The target is a bacterial SCP2 domain-containing protein, shown here in whole or in part: MRLSILLFFIYQVLWIASRVNTRFKAFIRKAKVRLMIKTADGRHARLFVFDQGRVSTATGPDHDFDAALVWQDPGTAVSVMLKRSQEAVFYAAAEGKLKVEGMSVYALWFDEAVKQAM

The starting binder is a nanobody, numbered sequentially along its chain: QVQLVESGGGSVQAGGSLRLSCVASGDTSSIFAMGWFRQAPGKEREGVAALYPYIGLKYYADSVKGRFTVSLDNAKNTVYLQMNSLKPEDTALYYCAAQREMRGQILNPSNYDYWGQGTQVTVSA

Folding the sequences together gives this model.
């Protein structure tokens, strides 16, 4: 699976949940979060925008964000994210395969949002 | 601003044990990782053990796996390093450090923002 396809799928899940999932709607109702997921080489990037109940997205690395998850490469990103394991993500971070630009609290919030939408 | 104060260093014979403590104070809500580093005379500072408090994930250098245990007491904002089966090559100045954001490899000292003054550990043959 390609990273760009996985990121768009995640967006679709979040958007659908924002329309139909009562618990998720409550979770994002007051949130103002811009979370970028990108690769270090800049070839893959997607912004996830939460704006007080609305979920939207944009591609490309040239957007302002509150935090960015920066993966060393797209294969590593797909491999780790498909495990659906918070431990696997943190282990990748410990090994330097993932870092956060900006404030990590937004990345933790985003992780919780994805969990609640799925 | 975070202040880190180490304690528990000392001299022991090979095979002995020591427990180091590091008390964090100040704006501790911004700490994303905490770790122990060491520097022997004439050597580069190296990572020993670290953890991410949020998930409780612990990470160790290969040279100390099975002998050292890192742990955290959230109520006291204190991280510990239990060092067992100590060897003369463990002799070093041990530092506590804190990482403000998830900036890279957890045992890389250049990714850490706050440092203590260090506590000496000496292991005699």
């Amino acid at each position: 699976m390609r990273l760009s396809i996985l990121l768009f799928f995640i967006y679709q899940v979040l958007w659908i949940a924002s329309r139909v999932n009562t618990r998720f709607k409550a979770f994002i109702r007051k949130a103002k979060v811009r979370l970028m997921i990108k690769t270090a080489d800049g070839r893959h990037a997607r912004l996830f925008v939460f704006d007080q109940g609305r979920v939207s997205t944009a591609t490309g690395p040239d957007h302002d964000f509150d935090a960015a998850l920066v993966w060393q490469d797209p294969g590593t990103a797909v491999s780790v994210m498909l495990k659906r394991s918070q431990e696997a993500v943190f282990y990748a971070a410990a090994e330097g395969k993932l870092k956060v630009e900006g404030m990590s609290v937004y990345a933790l919030w985003f992780d919780e949002a994805v969990k609640q939408a799925m | 601003q975070v202040q880190l104060v180490e304690s528990g260093g000392g001299s022991v014979q090979a095979g002995g044990s020591l427990r180091l403590s590091c008390v964090a104070s100040g704006d501790t809500s911004s700490i994303f990782a905490m770790g122990w580093f060491r520097q022997a005379p004439g050597k580069e500072r190296e990572g020993v053990a670290a953890l991410y408090p949020y998930i409780g994930l612990k990470y160790y250098a290969d040279s100390v796996k099975g002998r050292f245990t890192v742990s955290l007491d959230n109520a006291k904002n204190t991280v510990y390093l239990q060092m067992n089966s100590l060897k003369p090559e463990d002799t070093a100045l041990y530092y506590c450090a804190a990482q403000r954001e998830m900036r890279g490899q957890i045992l890389n000292p250049s990714n850490y923002d706050y440092w203590g003054q260090g506590t000496q550990v000496t292991v005699s043959a």

Everything said here about binding, structures and outcomes alike, comes from computation rather than measurement.

We begin with F32N, in the binder's CDR1, and it scores far below the starting design, our first baseline. Phe32 rests against the target's Ser104 and Leu108, whereas the asparagine variant cannot be placed on the target with confidence. A small polar amide is probably a poor stand-in for an aromatic ring beside a leucine.

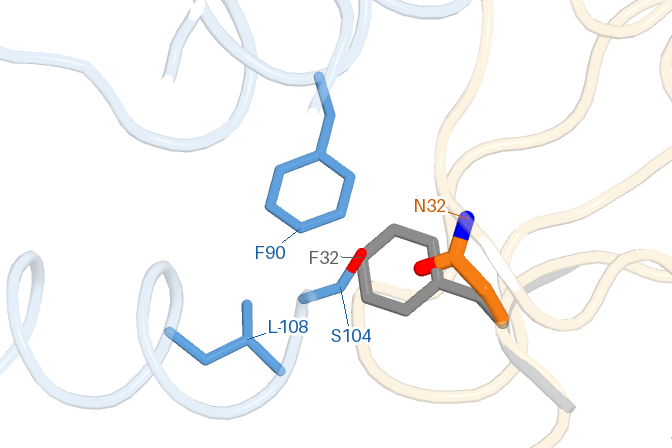
F32N laid onto the baseline pose, with the old side chain in gray, the new one in orange, and target Phe90, Ser104 and Leu108 in blue. Dashes in these pictures mark polar contacts in a single prediction; only those that persist from model to model count as bonds in the text.

The next step, Y59R in CDR2, is strongly disfavored by the calculation. Tyr59 lies against target Tyr91, Ala94 and Glu95, and with arginine no reliable complex emerges. One might imagine arginine pairing with that glutamate, but the result suggests that a ring against the tyrosine and alanine is worth more.

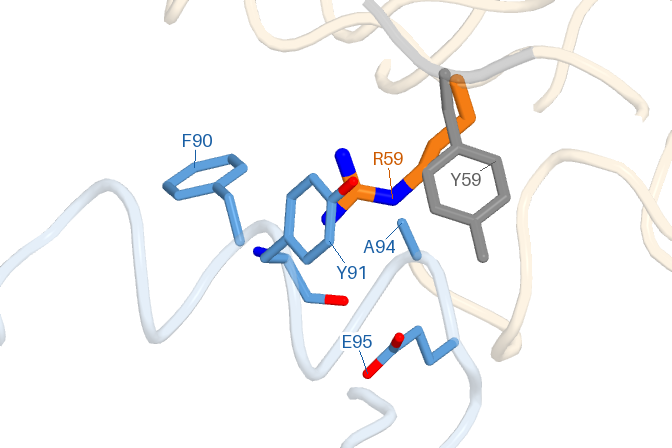
Y59R laid onto the baseline pose, with target Phe90, Tyr91, Ala94 and Glu95.

In CDR3, E101F ranks worse than the baseline. The binder's Glu101 leans on target Met103 and hydrogen-bonds to target Ser104, including its backbone. Phenylalanine only grazes Gly102, Met103 and Ser104 on the target. Its ring cannot accept hydrogen bonds as a carboxylate does, and it seems to find little packing in exchange.

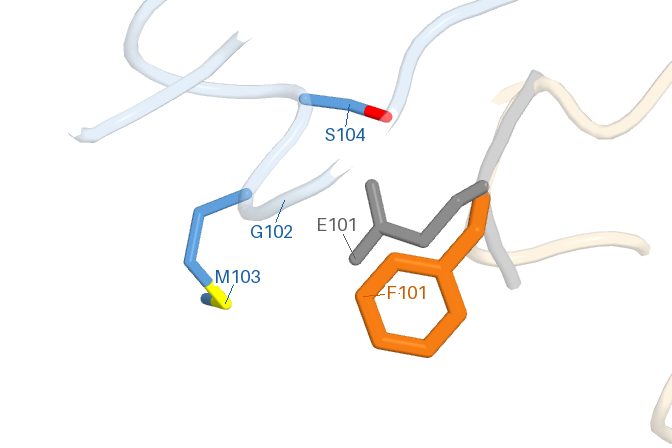
E101F beside target Gly102, Met103 and Ser104.

With R103N, in the same loop, predicted affinity is about unchanged. Arg103 donates a hydrogen bond to the backbone of target Val100, while asparagine just brushes target Lys99. That bond apparently contributes little on balance. With nothing gained, the baseline keeps its arginine.

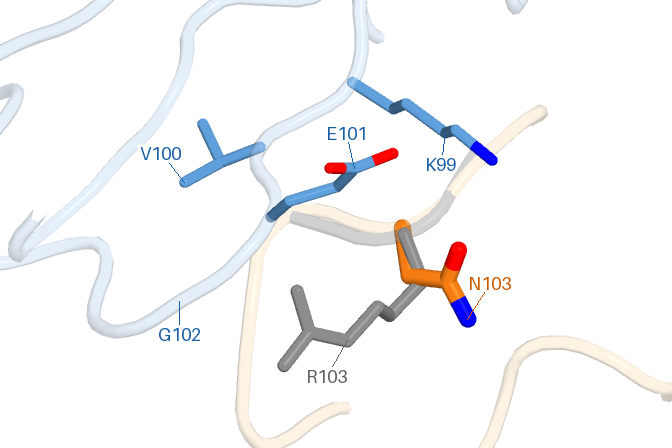
R103N with the target's Lys99, Val100, Glu101 and Gly102.

Next door in CDR3, G104F is expected to hurt badly. The binder's Gly104 makes only glancing contact with target Ala93, Gly96 and Lys99, and the phenylalanine variant has no dependable binding pose. Light contact need not mean spare room: a glycine may be what lets a loop approach so closely.

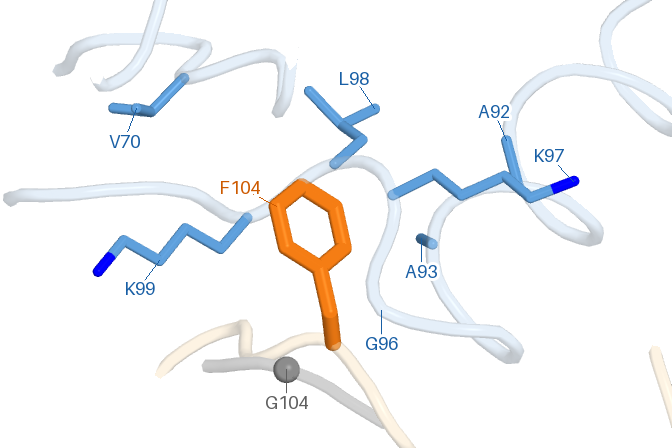
G104F laid onto the baseline pose, among target Val70, Ala92, Ala93, Gly96, Lys97, Leu98 and Lys99.

G104L puts leucine at the same position, and it ranks far worse than the baseline. Where glycine skims target Ala93, Gly96 and Lys99, leucine leaves the binder's placement uncertain. The difficulty therefore extends beyond aromatic rings, and could be either bulk or the loss of glycine's backbone freedom.

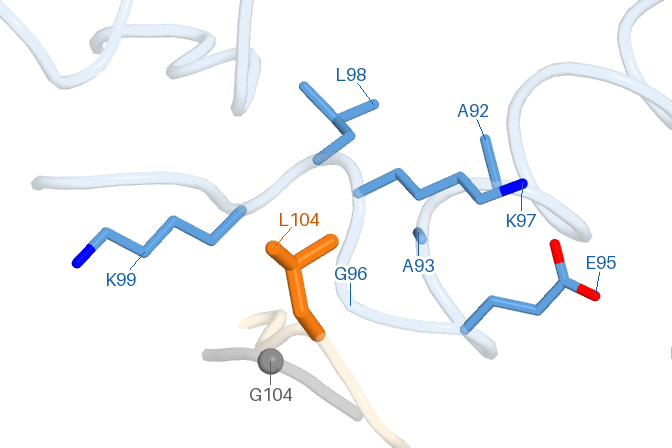
G104L laid onto the baseline pose, among target Ala92, Ala93, Glu95, Gly96, Lys97, Leu98 and Lys99.

Further along CDR3 comes I106P, and predicted affinity falls steeply. Ile106 holds target Ala94 through both packing and a backbone-to-backbone hydrogen bond. The proline variant yields no trustworthy complex. Proline has no amide hydrogen to donate and restricts the chain's shape, either of which could upset this pairing.

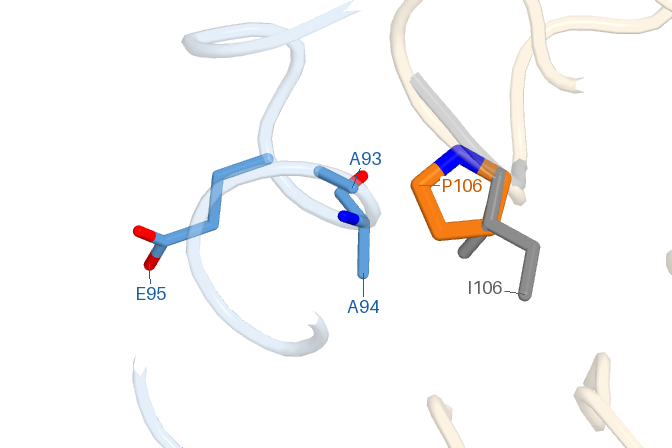
I106P laid onto the baseline pose, next to target Ala93, Ala94 and Glu95.

Back in CDR2, L57P scores far below the baseline. Leu57 sits against the rings of target Phe90 and Tyr91, a natural setting for a hydrophobic side chain. With proline, the calculation cannot settle confidently on a pose. Shorter reach and a distorted CDR2 backbone are both plausible causes.

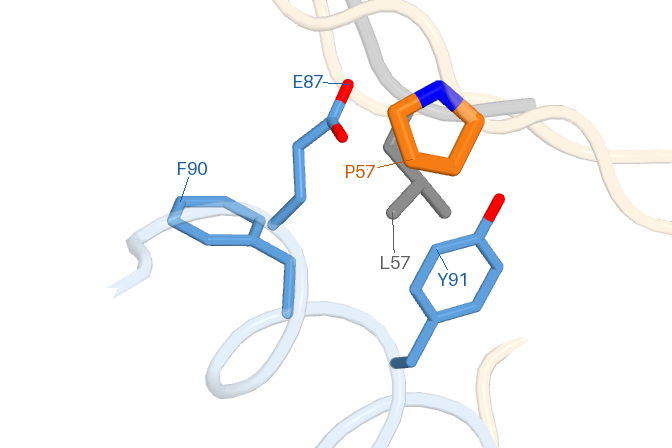
L57P with target Glu87, Phe90 and Tyr91.

The substitution Y52L, also in CDR2, is heavily disfavored by the calculation. Tyr52 presses against target Phe90 and Ala94 and hydrogen-bonds to the backbone of that alanine. The leucine variant has no secure placement. Leucine is still hydrophobic, so the position likely needs the flat ring, the hydroxyl, or both.

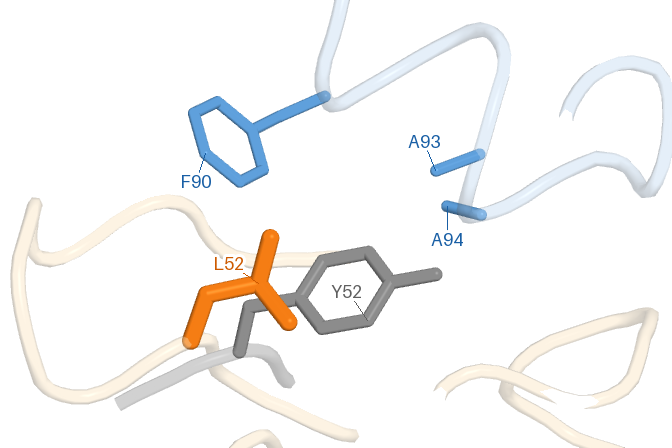
Y52L with target Phe90, Ala93 and Ala94.

Now take Q105G in CDR3, which scores above the baseline. Gln105 rests on target Glu95, and glycine trades that contact for a backbone-to-backbone hydrogen bond with target Ala93. Removing the side chain may let the loop settle closer to the end of the target helix. Q105G is carried forward, and this design becomes the baseline.

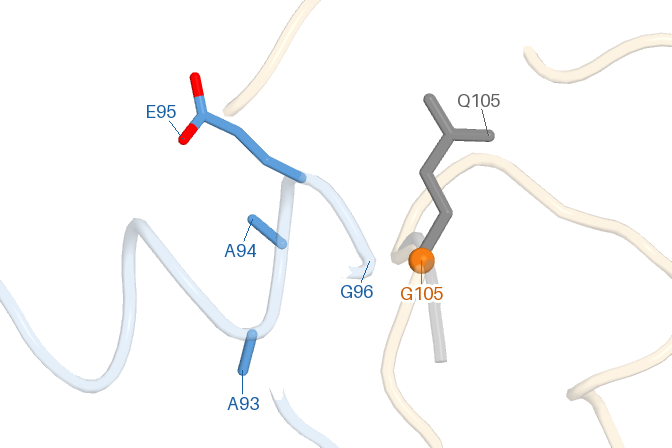
Q105G alongside target Ala93, Ala94, Glu95 and Gly96.

On this new background Y52L comes up again, and it ranks far worse. Tyr52 still has its packing against target Phe90 and Ala94 and its bond to the alanine's backbone, and leucine again leaves the complex in doubt. The new hydrogen bond in CDR3 does not appear to make the tyrosine dispensable.

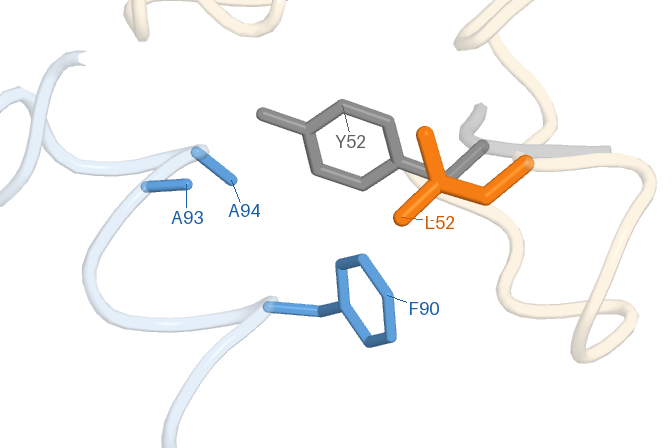
Y52L in the Gly105 design, with target Phe90, Ala93 and Ala94.

Returning to CDR1, F32Y is expected to hurt. In this baseline, Phe32 reaches target Phe90 as well as Ser104 and Leu108. Tyrosine keeps the serine and leucine contacts but loses Phe90, and the binder's Met102 also loses its packing against target Ala93. The added hydroxyl may nudge the ring aside, with effects that spread into CDR3.

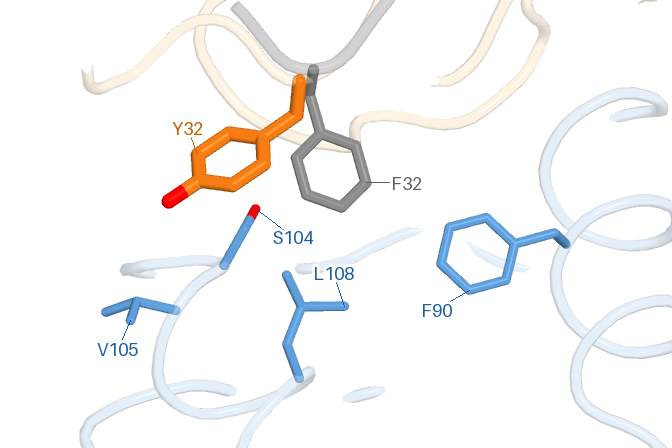
F32Y near target Phe90, Ser104, Val105 and Leu108.

E101Q swaps an acid for its amide in CDR3, and predicted affinity falls. Glutamine preserves the hydrogen bonds to target Ser104, but glutamate's packing against target Met103 is gone. That loss may matter, and a neutral amide may also be a weaker hydrogen-bond acceptor than the charged carboxylate.

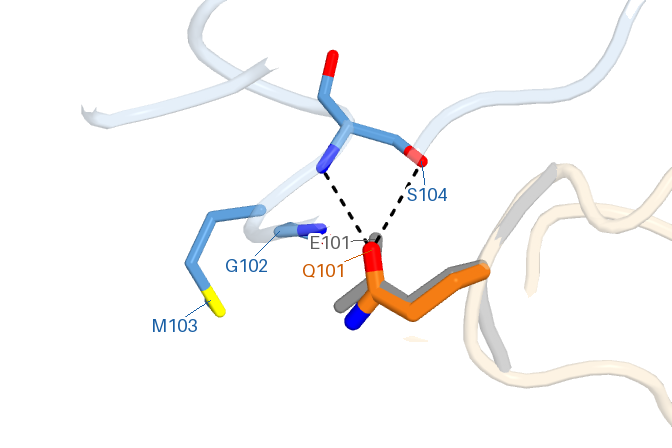
E101Q beside target Gly102, Met103 and Ser104.

At the same position, E101S scores far below the baseline. Serine has neither the hydrogen bonds to target Ser104 nor the packing on Met103, and makes only faint contact with the target's Val100, Gly102 and Ser104. It is probably too short to span the gap. Phenylalanine gives up the same interactions at a smaller cost, on the earlier baseline, so the contacts do not fully explain the size of this drop.

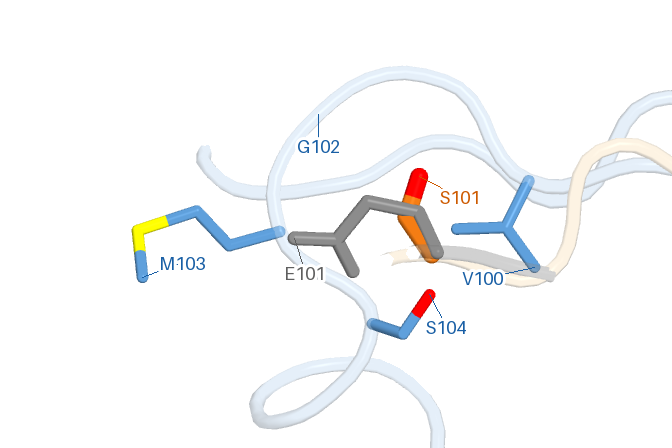
E101S beside target Val100, Gly102, Met103 and Ser104.

The following step is G104I in CDR3, and the calculation strongly disfavors it. The binder's Gly104 now lightly touches target Ala93, Gly96, Leu98 and Lys99, while isoleucine gives no convincing pose. As with phenylalanine and leucine, the likely reading is that the loop cannot accommodate a large side chain here.

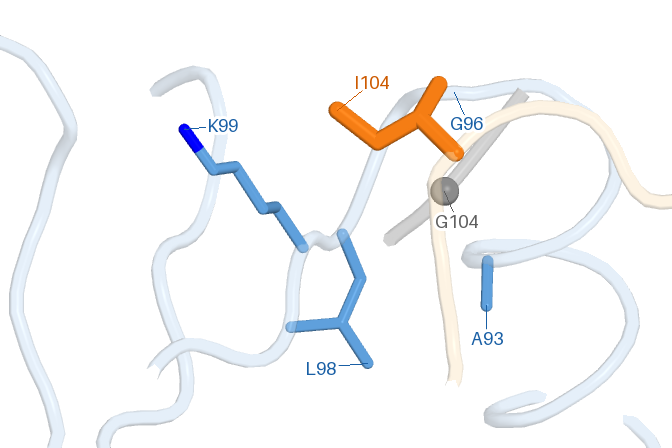
G104I with target Ala93, Gly96, Leu98 and Lys99.

With Y52D in CDR2, predicted affinity falls sharply. Tyrosine covers target Phe90 and Ala94 and bonds to the alanine's backbone, but the aspartate variant cannot be positioned reliably. Like leucine, aspartate lacks the ring and hydroxyl, and it would also bring a charge onto a largely nonpolar patch.

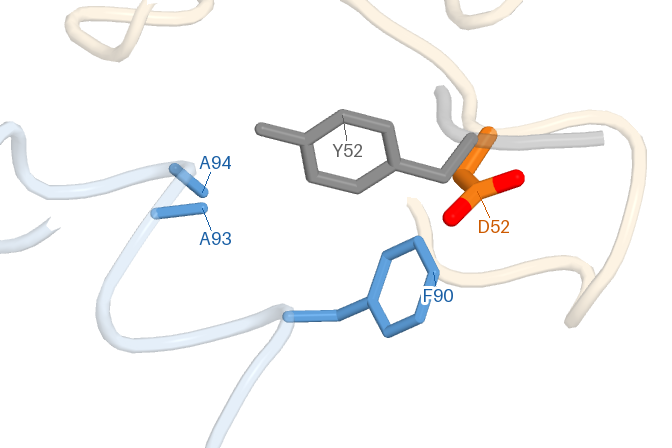
Y52D laid onto the baseline pose, with target Phe90, Ala93 and Ala94.

F32N then recurs in CDR1, this time with Gly105 in place, and ranks far worse than the baseline. The ring's contacts with target Phe90, Ser104 and Leu108 give way to an uncertain pose. Since tyrosine costs less than asparagine here, aromatic bulk seems to be the main need, ideally without a polar tip.

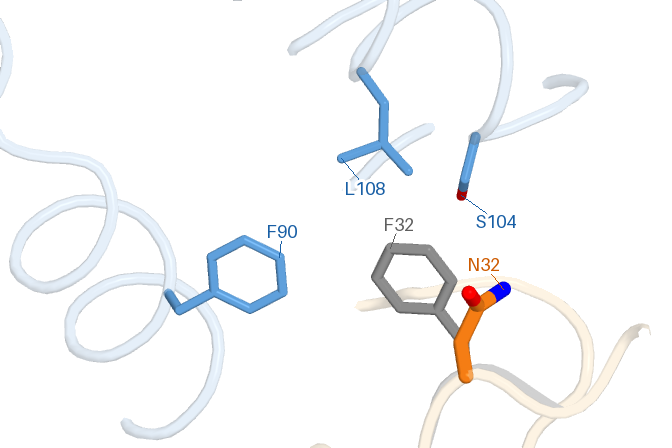
F32N laid onto the pose of the Gly105 design, with target Phe90, Ser104 and Leu108.

Y59F removes a hydroxyl in CDR2, and it is expected to help. Tyr59 contacts target Tyr91, Ala94 and Glu95, and phenylalanine keeps all but the glutamate. Elsewhere, the binder's Leu57 exchanges target Phe90 for Glu87, and the binder's Glu101 gains packing against target Ser104. Together with the arginine result, this suggests that the ring is the useful part, though the gain could come from shedding the hydroxyl or from the accompanying shifts. Y59F is carried forward.

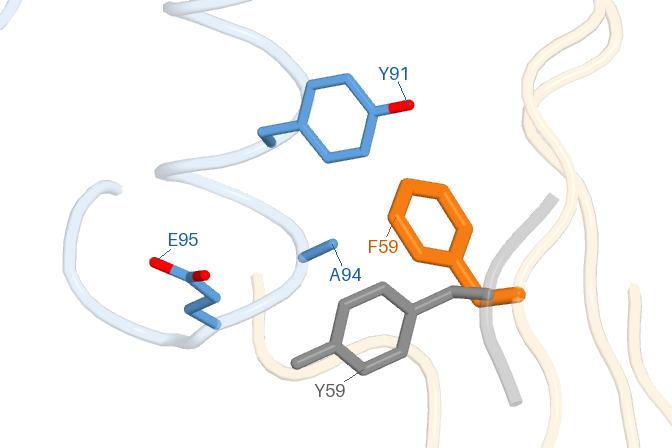
Y59F against target Tyr91, Ala94 and Glu95.

The best design overall is thus Y59F/Q105G, which ranks better than the start and has a confidently predicted interface: QVQLVESGGGSVQAGGSLRLSCVASGDTSSIFAMGWFRQAPGKEREGVAALYPYIGLKFYADSVKGRFTVSLDNAKNTVYLQMNSLKPEDTALYYCAAQREMRGGILNPSNYDYWGQGTQVTVSA

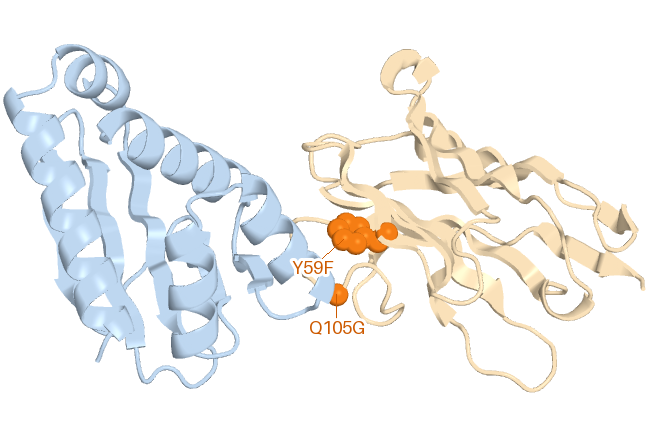
The whole final complex, with the target in pale blue, the binder in pale orange, and the Y59F/Q105G positions as orange spheres.

So what does this target want from a binder? The predictions favor aromatic and hydrophobic side chains over its helical surface, around target Phe90, Tyr91, Ala94 and Leu108. On the binder, that means phenylalanine at positions 32 and 59, leucine at 57, and tyrosine at 52, where packing comes with a hydrogen bond to the target's backbone. The binder's Tyr54 and Ile55 also lie on this surface, though no step tests them.

In CDR3, the predictions favor glutamate at position 101, facing target Met103 and Ser104, and a loop that pairs its backbone with the target's. The binder's Met102, also untested, bonds in this way to target Val100, its Gly105 to target Ala93, and its Ile106 to target Ala94. Glycine is preferred at binder positions 104 and 105, while 103 accepts asparagine about as well as arginine.

What the predictions would have us avoid on the binder is bulk at 104, proline at 57 or 106, replacing the glutamate at 101, and giving up the aromatic ring at 32, 52 or 59.